Reading a minibinder interface on a DUF2441 protein

A lone tryptophan lies among the tyrosines and charged residues of a site formed by helices, strands and loops. The site belongs to the target, a DUF2441 domain-containing protein from Muribaculaceae, and the binder is a 63-residue minibinder. All structures and outcomes here are computed, not measured, with each change in binding reflecting how a structure prediction model rates that variant's interface.

Target sequence: MSQADCNNKPKLNMGVLNDVSGVIVYHVVRIPKRQYEVNEPFEFPISERDFSSAPSYKQEAENLLEQARLNEFPEYPSRKDCLFVARNREDMDAWIHYKYRDDCDFVLYKILLEKGKLIWLDTEWYEGAAELLAPDNIVLTHNKTLPECISNYWNGVPYRKNGYGLIEGLFYGTAKILSKDKYQIRNRKIIKA

Starting design: VQELLEAVHDRFGPGGPLDDELDYLRAEARRRGLSAAEVREAERLLRQVNRRQDAEAEPRDWR

A model of the two together, with the target as the first chain:
Amino acid sequence: MSQADCNNKPKLNMGVLNDVSGVIVYHVVRIPKRQYEVNEPFEFPISERDFSSAPSYKQEAENLLEQARLNEFPEYPSRKDCLFVARNREDMDAWIHYKYRDDCDFVLYKILLEKGKLIWLDTEWYEGAAELLAPDNIVLTHNKTLPECISNYWNGVPYRKNGYGLIEGLFYGTAKILSKDKYQIRNRKIIKA
Amino acid sequence: VQELLEAVHDRFGPGGPLDDELDYLRAEARRRGLSAAEVREAERLLRQVNRRQDAEAEPRDWR
Repeated sequence: MSQADCNNKPKLNMGVLNDVSGVIVYHVVRIPKRQYEVNEPFEFPISERDFSSAPSYKQEAENLLEQARLNEFPEYPSRKDCLFVARNREDMDAWIHYKYRDDCDFVLYKILLEKGKLIWLDTEWYEGAAELLAPDNIVLTHNKTLPECISNYWNGVPYRKNGYGLIEGLFYGTAKILSKDKYQIRNRKIIKA
Repeated sequence: VQELLEAVHDRFGPGGPLDDELDYLRAEARRRGLSAAEVREAERLLRQVNRRQDAEAEPRDWR
């Protein structure tokens, strides 16, 4: 008798563009960037993000990803003007630790995606691309090429042998804020304000 | 040294907290029997990668 198959959890549907309605997701914004209010509606895409403060190799990685999107997946949300979301709090916490390496204050939003397009992708492919382009020649993405990183990102391929690495959602559509809470990073710890 | 850094990357990905990454690196180096010099070099490279990551602006916030 097979016992293991009865206990399998539903798979995350990576790399498939979905029409969504009524999905709850998470997002964080560093203070003092603009804050949205509970029940404030918003729509994506919005104006393009300003990457000019990022290192040149990160800007190049973003440009390569966008060119591949335009060529092969033009219906997918663009990283340049989409809403980035995390599917649950565990993934959001992983994102917070990755994203906020110095002490800072931030707002955590719980967001209702009212209607739109959503795709789940593995951010580690983007980080691998950026690493391959970085000038310090310290490459931890030892068995991957730059074209492979770009292609696997958009195809929703799992980065790790045993699953997905750092999952992000790209969303276009209408949404509203369900709740917001202030948090802090202090000595690498997440503390509710 | 490279194999140790790859093990850290396999465990933590691009965003692990540095202290946790260093703890894992030291434990793994001990299991592999690496010399003190090899460990110091691996730590130096891991810190360098971490500083590269810290220097990057993260543009995913919406405006």

Each trial makes its substitutions in the best design so far and is compared with it. At first this is the starting design, which the model cannot place on the target with confidence.

Trial 1. A57 lies in a binder loop and has no reliable contacts. What is the expected effect of A57R on binding?

Prediction: Little or no effect. The arginine rests against the target's S53, but this contact apparently adds too little to matter, and the starting design stays.

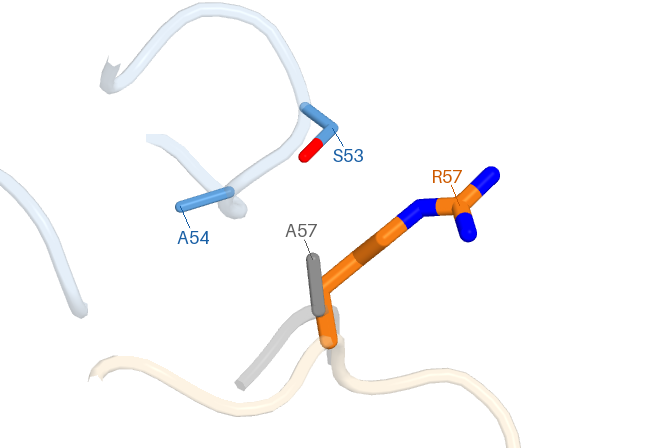
A57R near target S53 and A54, with the old side chain in gray, the new one in orange and target residues in blue. These views use one predicted model apiece and draw its polar contacts as dashes; a bond that most other predictions lack is treated as absent in the text.

Trial 2. D54, in the binder's third helix, also has no defined partner. Is D54M tolerated without loss of affinity?

Prediction: Yes, with modelled affinity about unchanged. The binder's placement remains uncertain, so the trial says little about what this position prefers. The substitution is not kept.

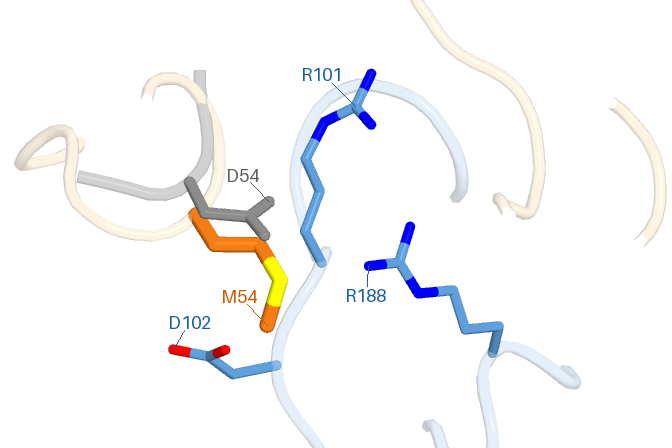
D54M with target R101, D102 and R188.

Trial 3. P14 sits in the loop after the binder's first helix, with no dependable contacts. Does P14R give a stronger binder, a weaker binder or no change?

Prediction: A stronger binder, and P14R is carried forward. The arginine packs against the target's Y98, E124 and E127, forms salt bridges with E124 and E131, and makes a backbone hydrogen bond with R101. A long, positive side chain suits this cluster of glutamates and probably gives the binder an anchor.

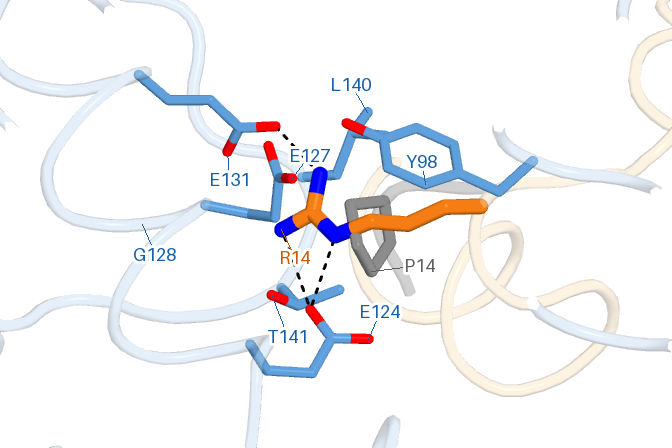
P14R with target Y98, E124, E127 and E131.

Trial 4. L5, in the binder's first helix, grazes the target's I138 and L140. Would L5M disrupt binding?

Prediction: Yes, modelled binding weakens, and L5 stays. Methionine packs against target L140, but the salt bridge from binder D10 to target R160 is lost, as is the packing of binder R14 on target E124 and binder Q48 on target D136. These losses may outweigh the local gain.

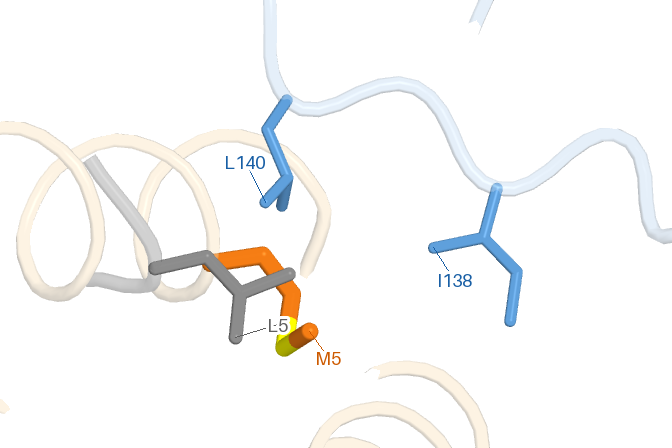
L5M with target I138 and L140.

Trial 5. D10, in the binder's first helix, forms a salt bridge with the target's R160. How is D10W expected to affect binding?

Prediction: Binding stays about the same, and D10 is retained. Tryptophan lies against the target's Y159 and R160 and has a backbone hydrogen bond with R160, while binder Q48 leaves target D136. The broad ring may make up for the missing charge pair.

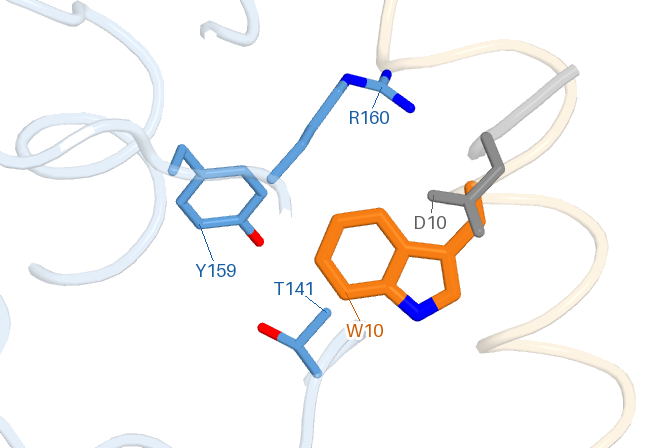
D10W with target T141, Y159 and R160.

Trial 6. The binder's loop residue G13 just brushes the target's R160. Can the design take G13E without losing affinity?

Prediction: No, computed affinity falls, and glycine stays. The glutamate packs on target R160, but the binder shifts, losing links from its D10, R14 and G15 to the target's R160, E131 and R188, respectively. Despite new contacts from binder P59 and R60, the loop may need glycine's flexibility to present R14 well.

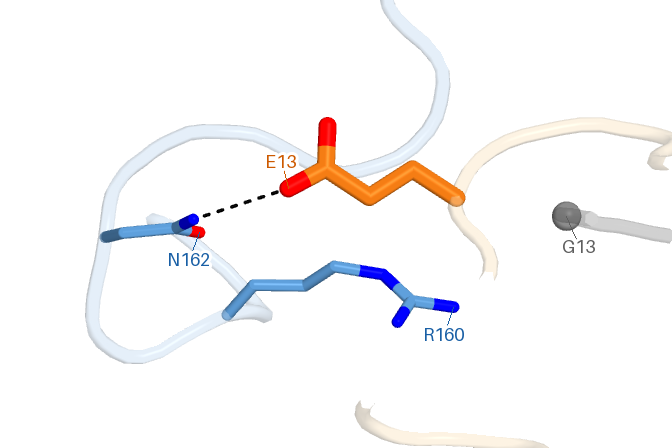
G13E with target R160 and N162.

Trial 7. The binder's loop residue E56 packs on the target's Y57 and K58, hydrogen-bonding to the first and forming a salt bridge with the second. It also lies near the like charge of target E127. Which bin fits E56D: stronger, weaker or unchanged?

Prediction: Weaker, so E56 remains. Aspartate keeps the salt bridge to target K58 but loses Y57. The pose moves, and binder R14 no longer packs on target E124. Being one carbon shorter, aspartate probably cannot serve both of glutamate's partners.

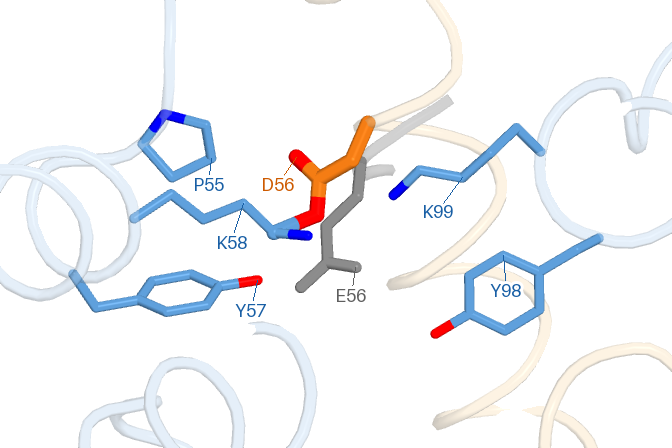
E56D with target Y57, K58, Y98 and K99.

Trial 8. E6, in the binder's first helix, makes only glancing contact with the target's L140, T141 and H142. Would E6D disturb binding?

Prediction: Yes, binding is expected to suffer, and the substitution is dropped. Aspartate packs against target H142 and hydrogen-bonds to it, but the binder moves and its D10, R14 and G15 lose contacts with the target's R160, E124 and R188. Bringing the short side chain up to the histidine may pull the neighboring loop out of place.

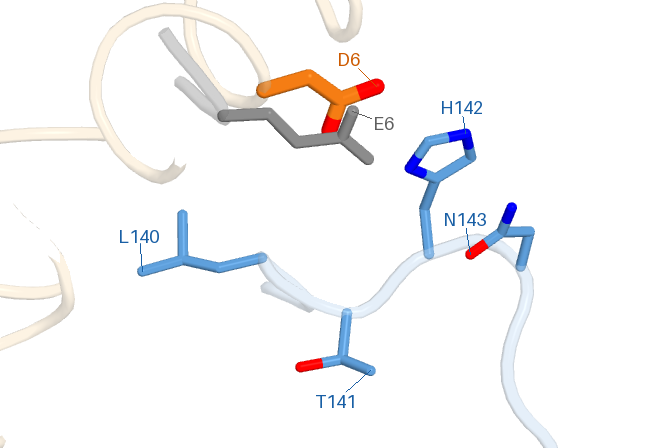
E6D with target L140, T141, H142 and N143.

Trial 9. Binder D10 pairs with target R160, and binder E56 holds target Y57 and K58. What effect is expected from D10A together with E56D?

Prediction: Diminished binding, and neither is kept. Alanine finds no steady partner, and in a shifted pose the aspartate pairs with the target's R30 instead. E56D was already unfavorable alone, so the decline cannot be pinned on D10A.

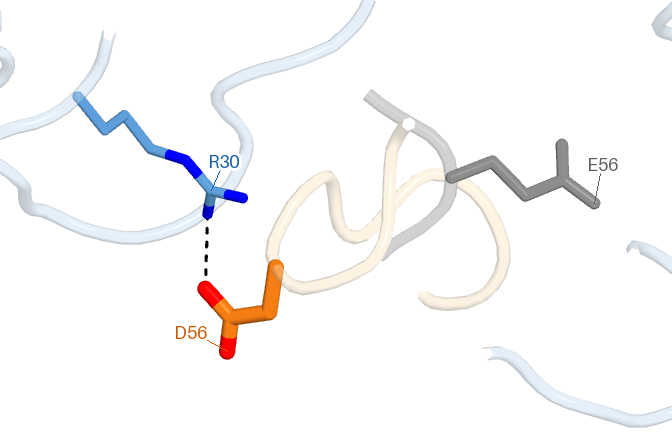
E56D with target R30, the old binder laid onto the new pose.

Trial 10. Binder E56 engages the target's Y57 and K58 while sitting close to the negative E127. Is E56M tolerated without loss of affinity?

Prediction: No, modelled affinity drops sharply, and E56 stays. The model can no longer settle on a placement for the binder. Methionine removes the possible repulsion but cannot replace the salt bridge or hydrogen bond. Together with E56D, this suggests that both charge and reach matter here.

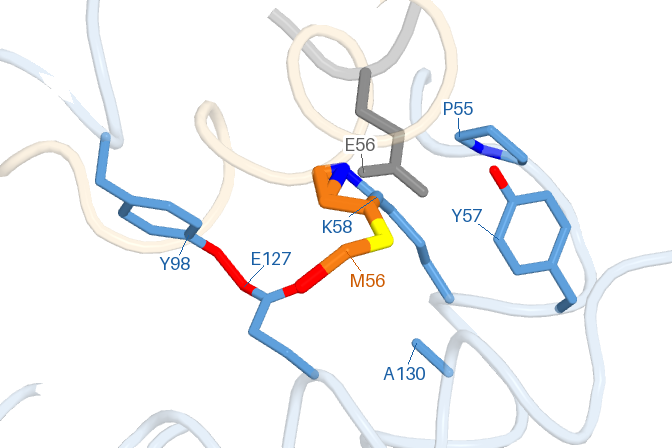
E56M with target Y57, K58, Y98 and E127.

Trial 11. In the binder's third helix, Q48 packs on the target's D136 and I138, and D54 forms a salt bridge with the target's R101. Do Q48N and D54S together strengthen binding, weaken it or leave it alone?

Prediction: They weaken it, and both are set aside. No reliable pose emerges. Shortening the glutamine may cost packing, and serine lacks the charge for a salt bridge, but the trial does not separate these effects.

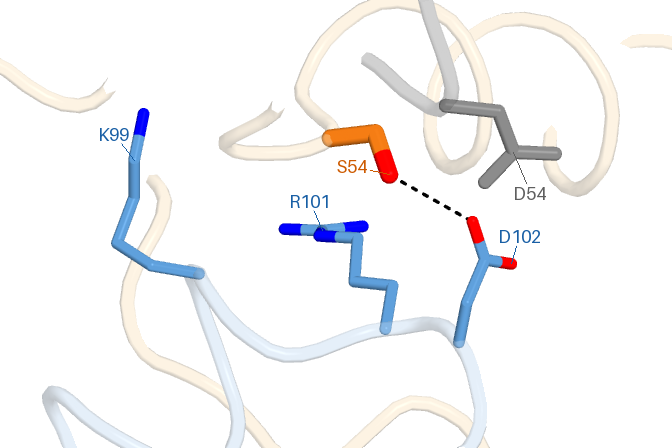
D54S with target K99, R101 and D102.

Trial 12. Binder L5 lightly touches the target's I138 and L140. Would the conservative substitution L5I disrupt binding?

Prediction: Yes, computed binding declines, and leucine stays. Isoleucine packs on target L140, but the pose shifts, with binder Q48 leaving target D136 and binder R52 leaving target Y57. Binder R14 also comes near the like charge of target R160. As with methionine, closer packing here seems to cost contacts elsewhere.

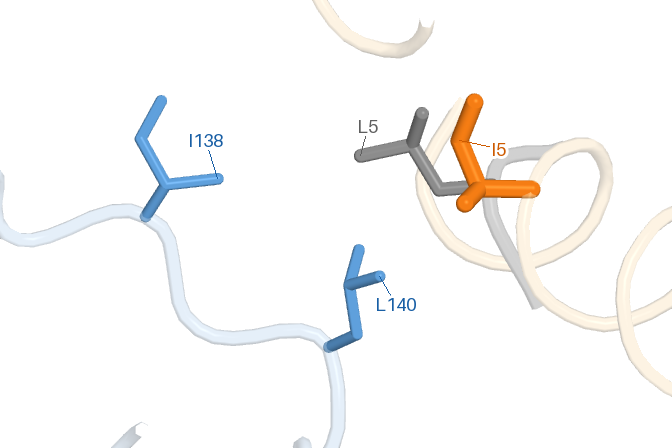
L5I with target I138 and L140.

Trial 13. Binder E6 skims the target's L140, T141 and H142, and binder A57 now packs on the target's R101. What is the expected effect of E6Y with A57R?

Prediction: Enhanced binding, and both are carried forward. Tyrosine packs against target L140 and H142, while arginine forms a salt bridge with target D102. Binder D10 trades its salt bridge with target R160 for a hydrogen bond to H142, and binder R14 gains hydrogen bonds to target T141 and Y159.

An aromatic ring suits a leucine and histidine surface, and arginine complements aspartate, so either substitution could contribute. A57R alone made no clear difference, but that was before R14 was present.

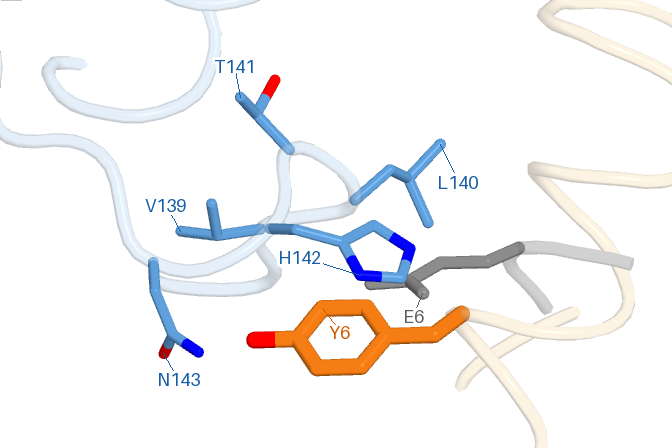
E6Y with target L140, T141, H142 and N143.

Trial 14. Binder R14 packs on the target's Y98 and E127, forms salt bridges with E124 and E131, and hydrogen-bonds to T141 and Y159. Does affinity withstand R14S?

Prediction: No, the predicted loss is large, and R14 stays. Serine keeps only the contact with target E127, and the binder shifts. A short, neutral side chain cannot span these partners, which supports the view of arginine as an anchor.

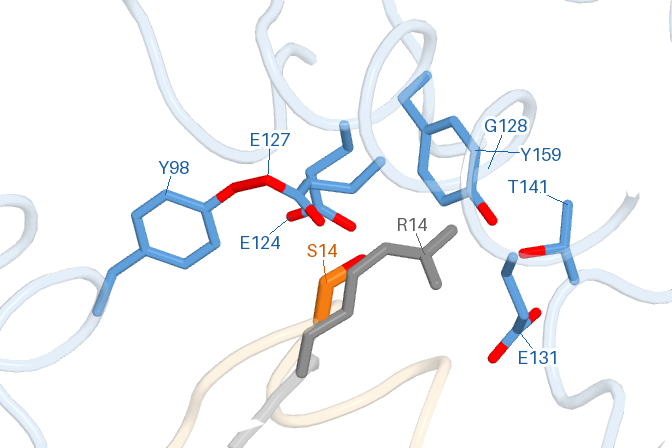
R14S with target Y98, E124, E127, E131, T141 and Y159.

Trial 15. The binder's loop residue G16 has no steady contact with the target. Does G16S sort as stronger, weaker or no change?

Prediction: Stronger, and G16S joins the best design so far. Serine only brushes target R188. Binder F12 gains a backbone hydrogen bond with target R160, while binder R14 loses its hydrogen bond to target T141 and binder R52 its salt bridge with target E131. The contacts do not clearly explain the gain, though serine may steady the loop.

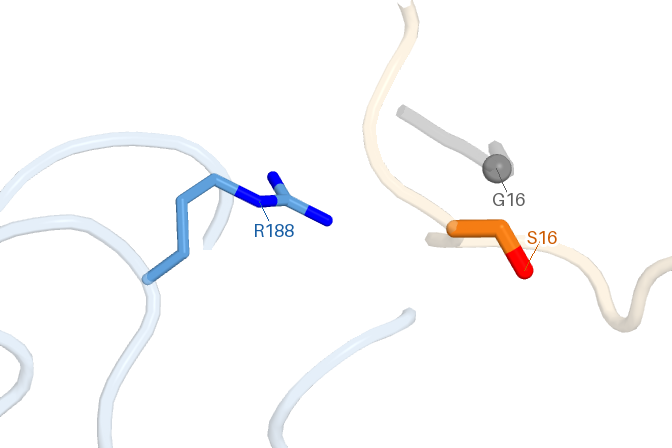
G16S with target R188.

Trial 16. R60, in the binder's tail, lies near the target's R79, another positive residue. Would R60G disrupt binding?

Prediction: No, modelled binding looks undisturbed, and R60 is retained. Glycine makes no lasting contact, and binder R63 now approaches target R79. One unfavorable pairing may simply replace another.

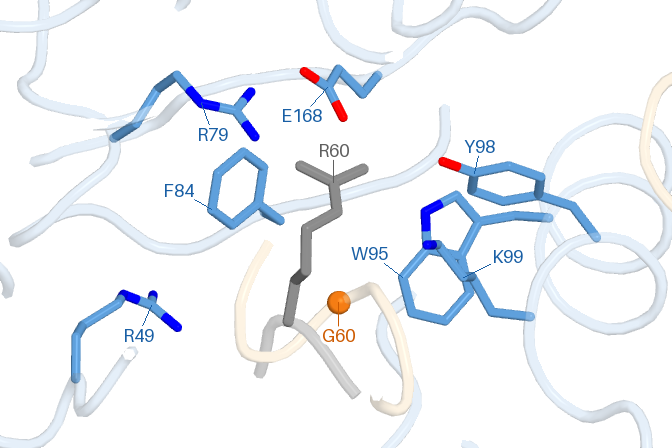
R60G with target R49, R79, F84 and W95.

Trial 17. Binder R14 packs on the target's Y98, E124 and E127, has salt bridges with E124 and E131, and hydrogen-bonds to Y159. Q53, in the binder's third helix, packs on target R101. How are R14Y and Q53D together expected to affect binding?

Prediction: Binding is greatly diminished, and neither is kept. Tyrosine packs widely and hydrogen-bonds to the target's E131 and T141, and aspartate forms a salt bridge with target R101. Yet the pose shifts, and the binder's Q2, Y6 and H9 lose contacts with the target's V139, L140 and R160. Losing the positive charge at position 14 is a plausible cause, given R14S, but Q53D may share responsibility.

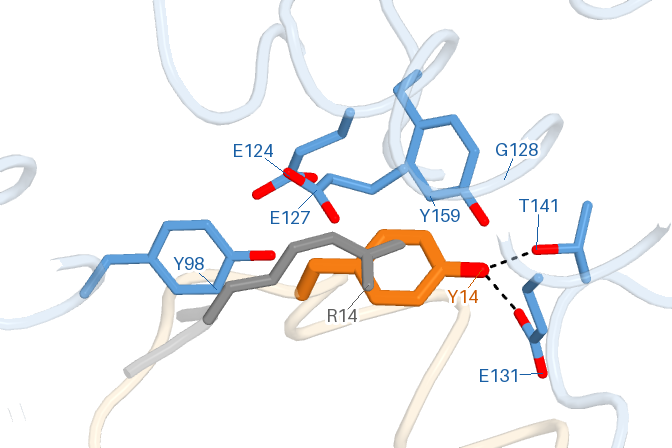
R14Y with target Y98, E124, E127, E131, T141 and Y159.

The best design overall comes from trial 15 and carries E6Y, P14R, G16S and A57R. Its modelled interface is confident, and it is predicted to bind far better than the start.

Final design: VQELLYAVHDRFGRGSPLDDELDYLRAEARRRGLSAAEVREAERLLRQVNRRQDAEREPRDWR

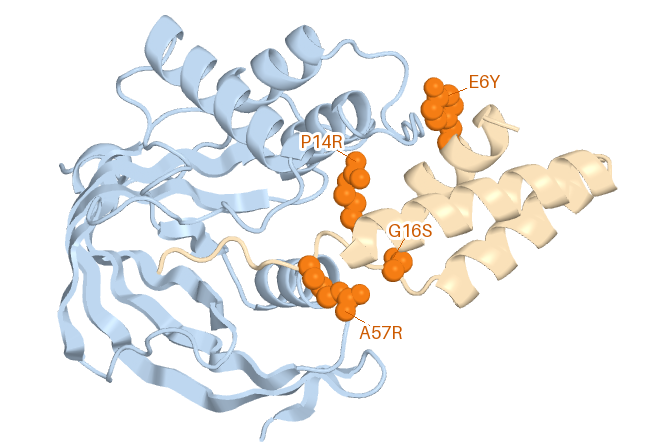
The final complex, with the target in pale blue, the binder in pale orange and side chains that differ from the start as orange spheres.

The predictions favor two charged anchors on the binder: arginine at position 14, reaching the target's E124 and E131 beside Y98, and glutamate at position 56, spanning the target's Y57 and K58. They also favor serine at 16 and, as a pair, tyrosine at 6 against target L140 and H142 with arginine at 57 opposite target D102.

In the final model, further support comes from binder H9, D10 and F12 around target R160, and from the third helix. There, binder L45, Q48 and V49 cover target I138, while binder R52 and D54 pair with target D136 and R101. Binder positions 10 and 60 each tolerate a very different side chain.

The predictions argue against shortening or neutralizing either anchor, placing glutamate at binder position 13 or aspartate at 6, and replacing binder L5 with methionine or isoleucine. On this target, a new local contact is often outweighed when the surrounding contacts slip.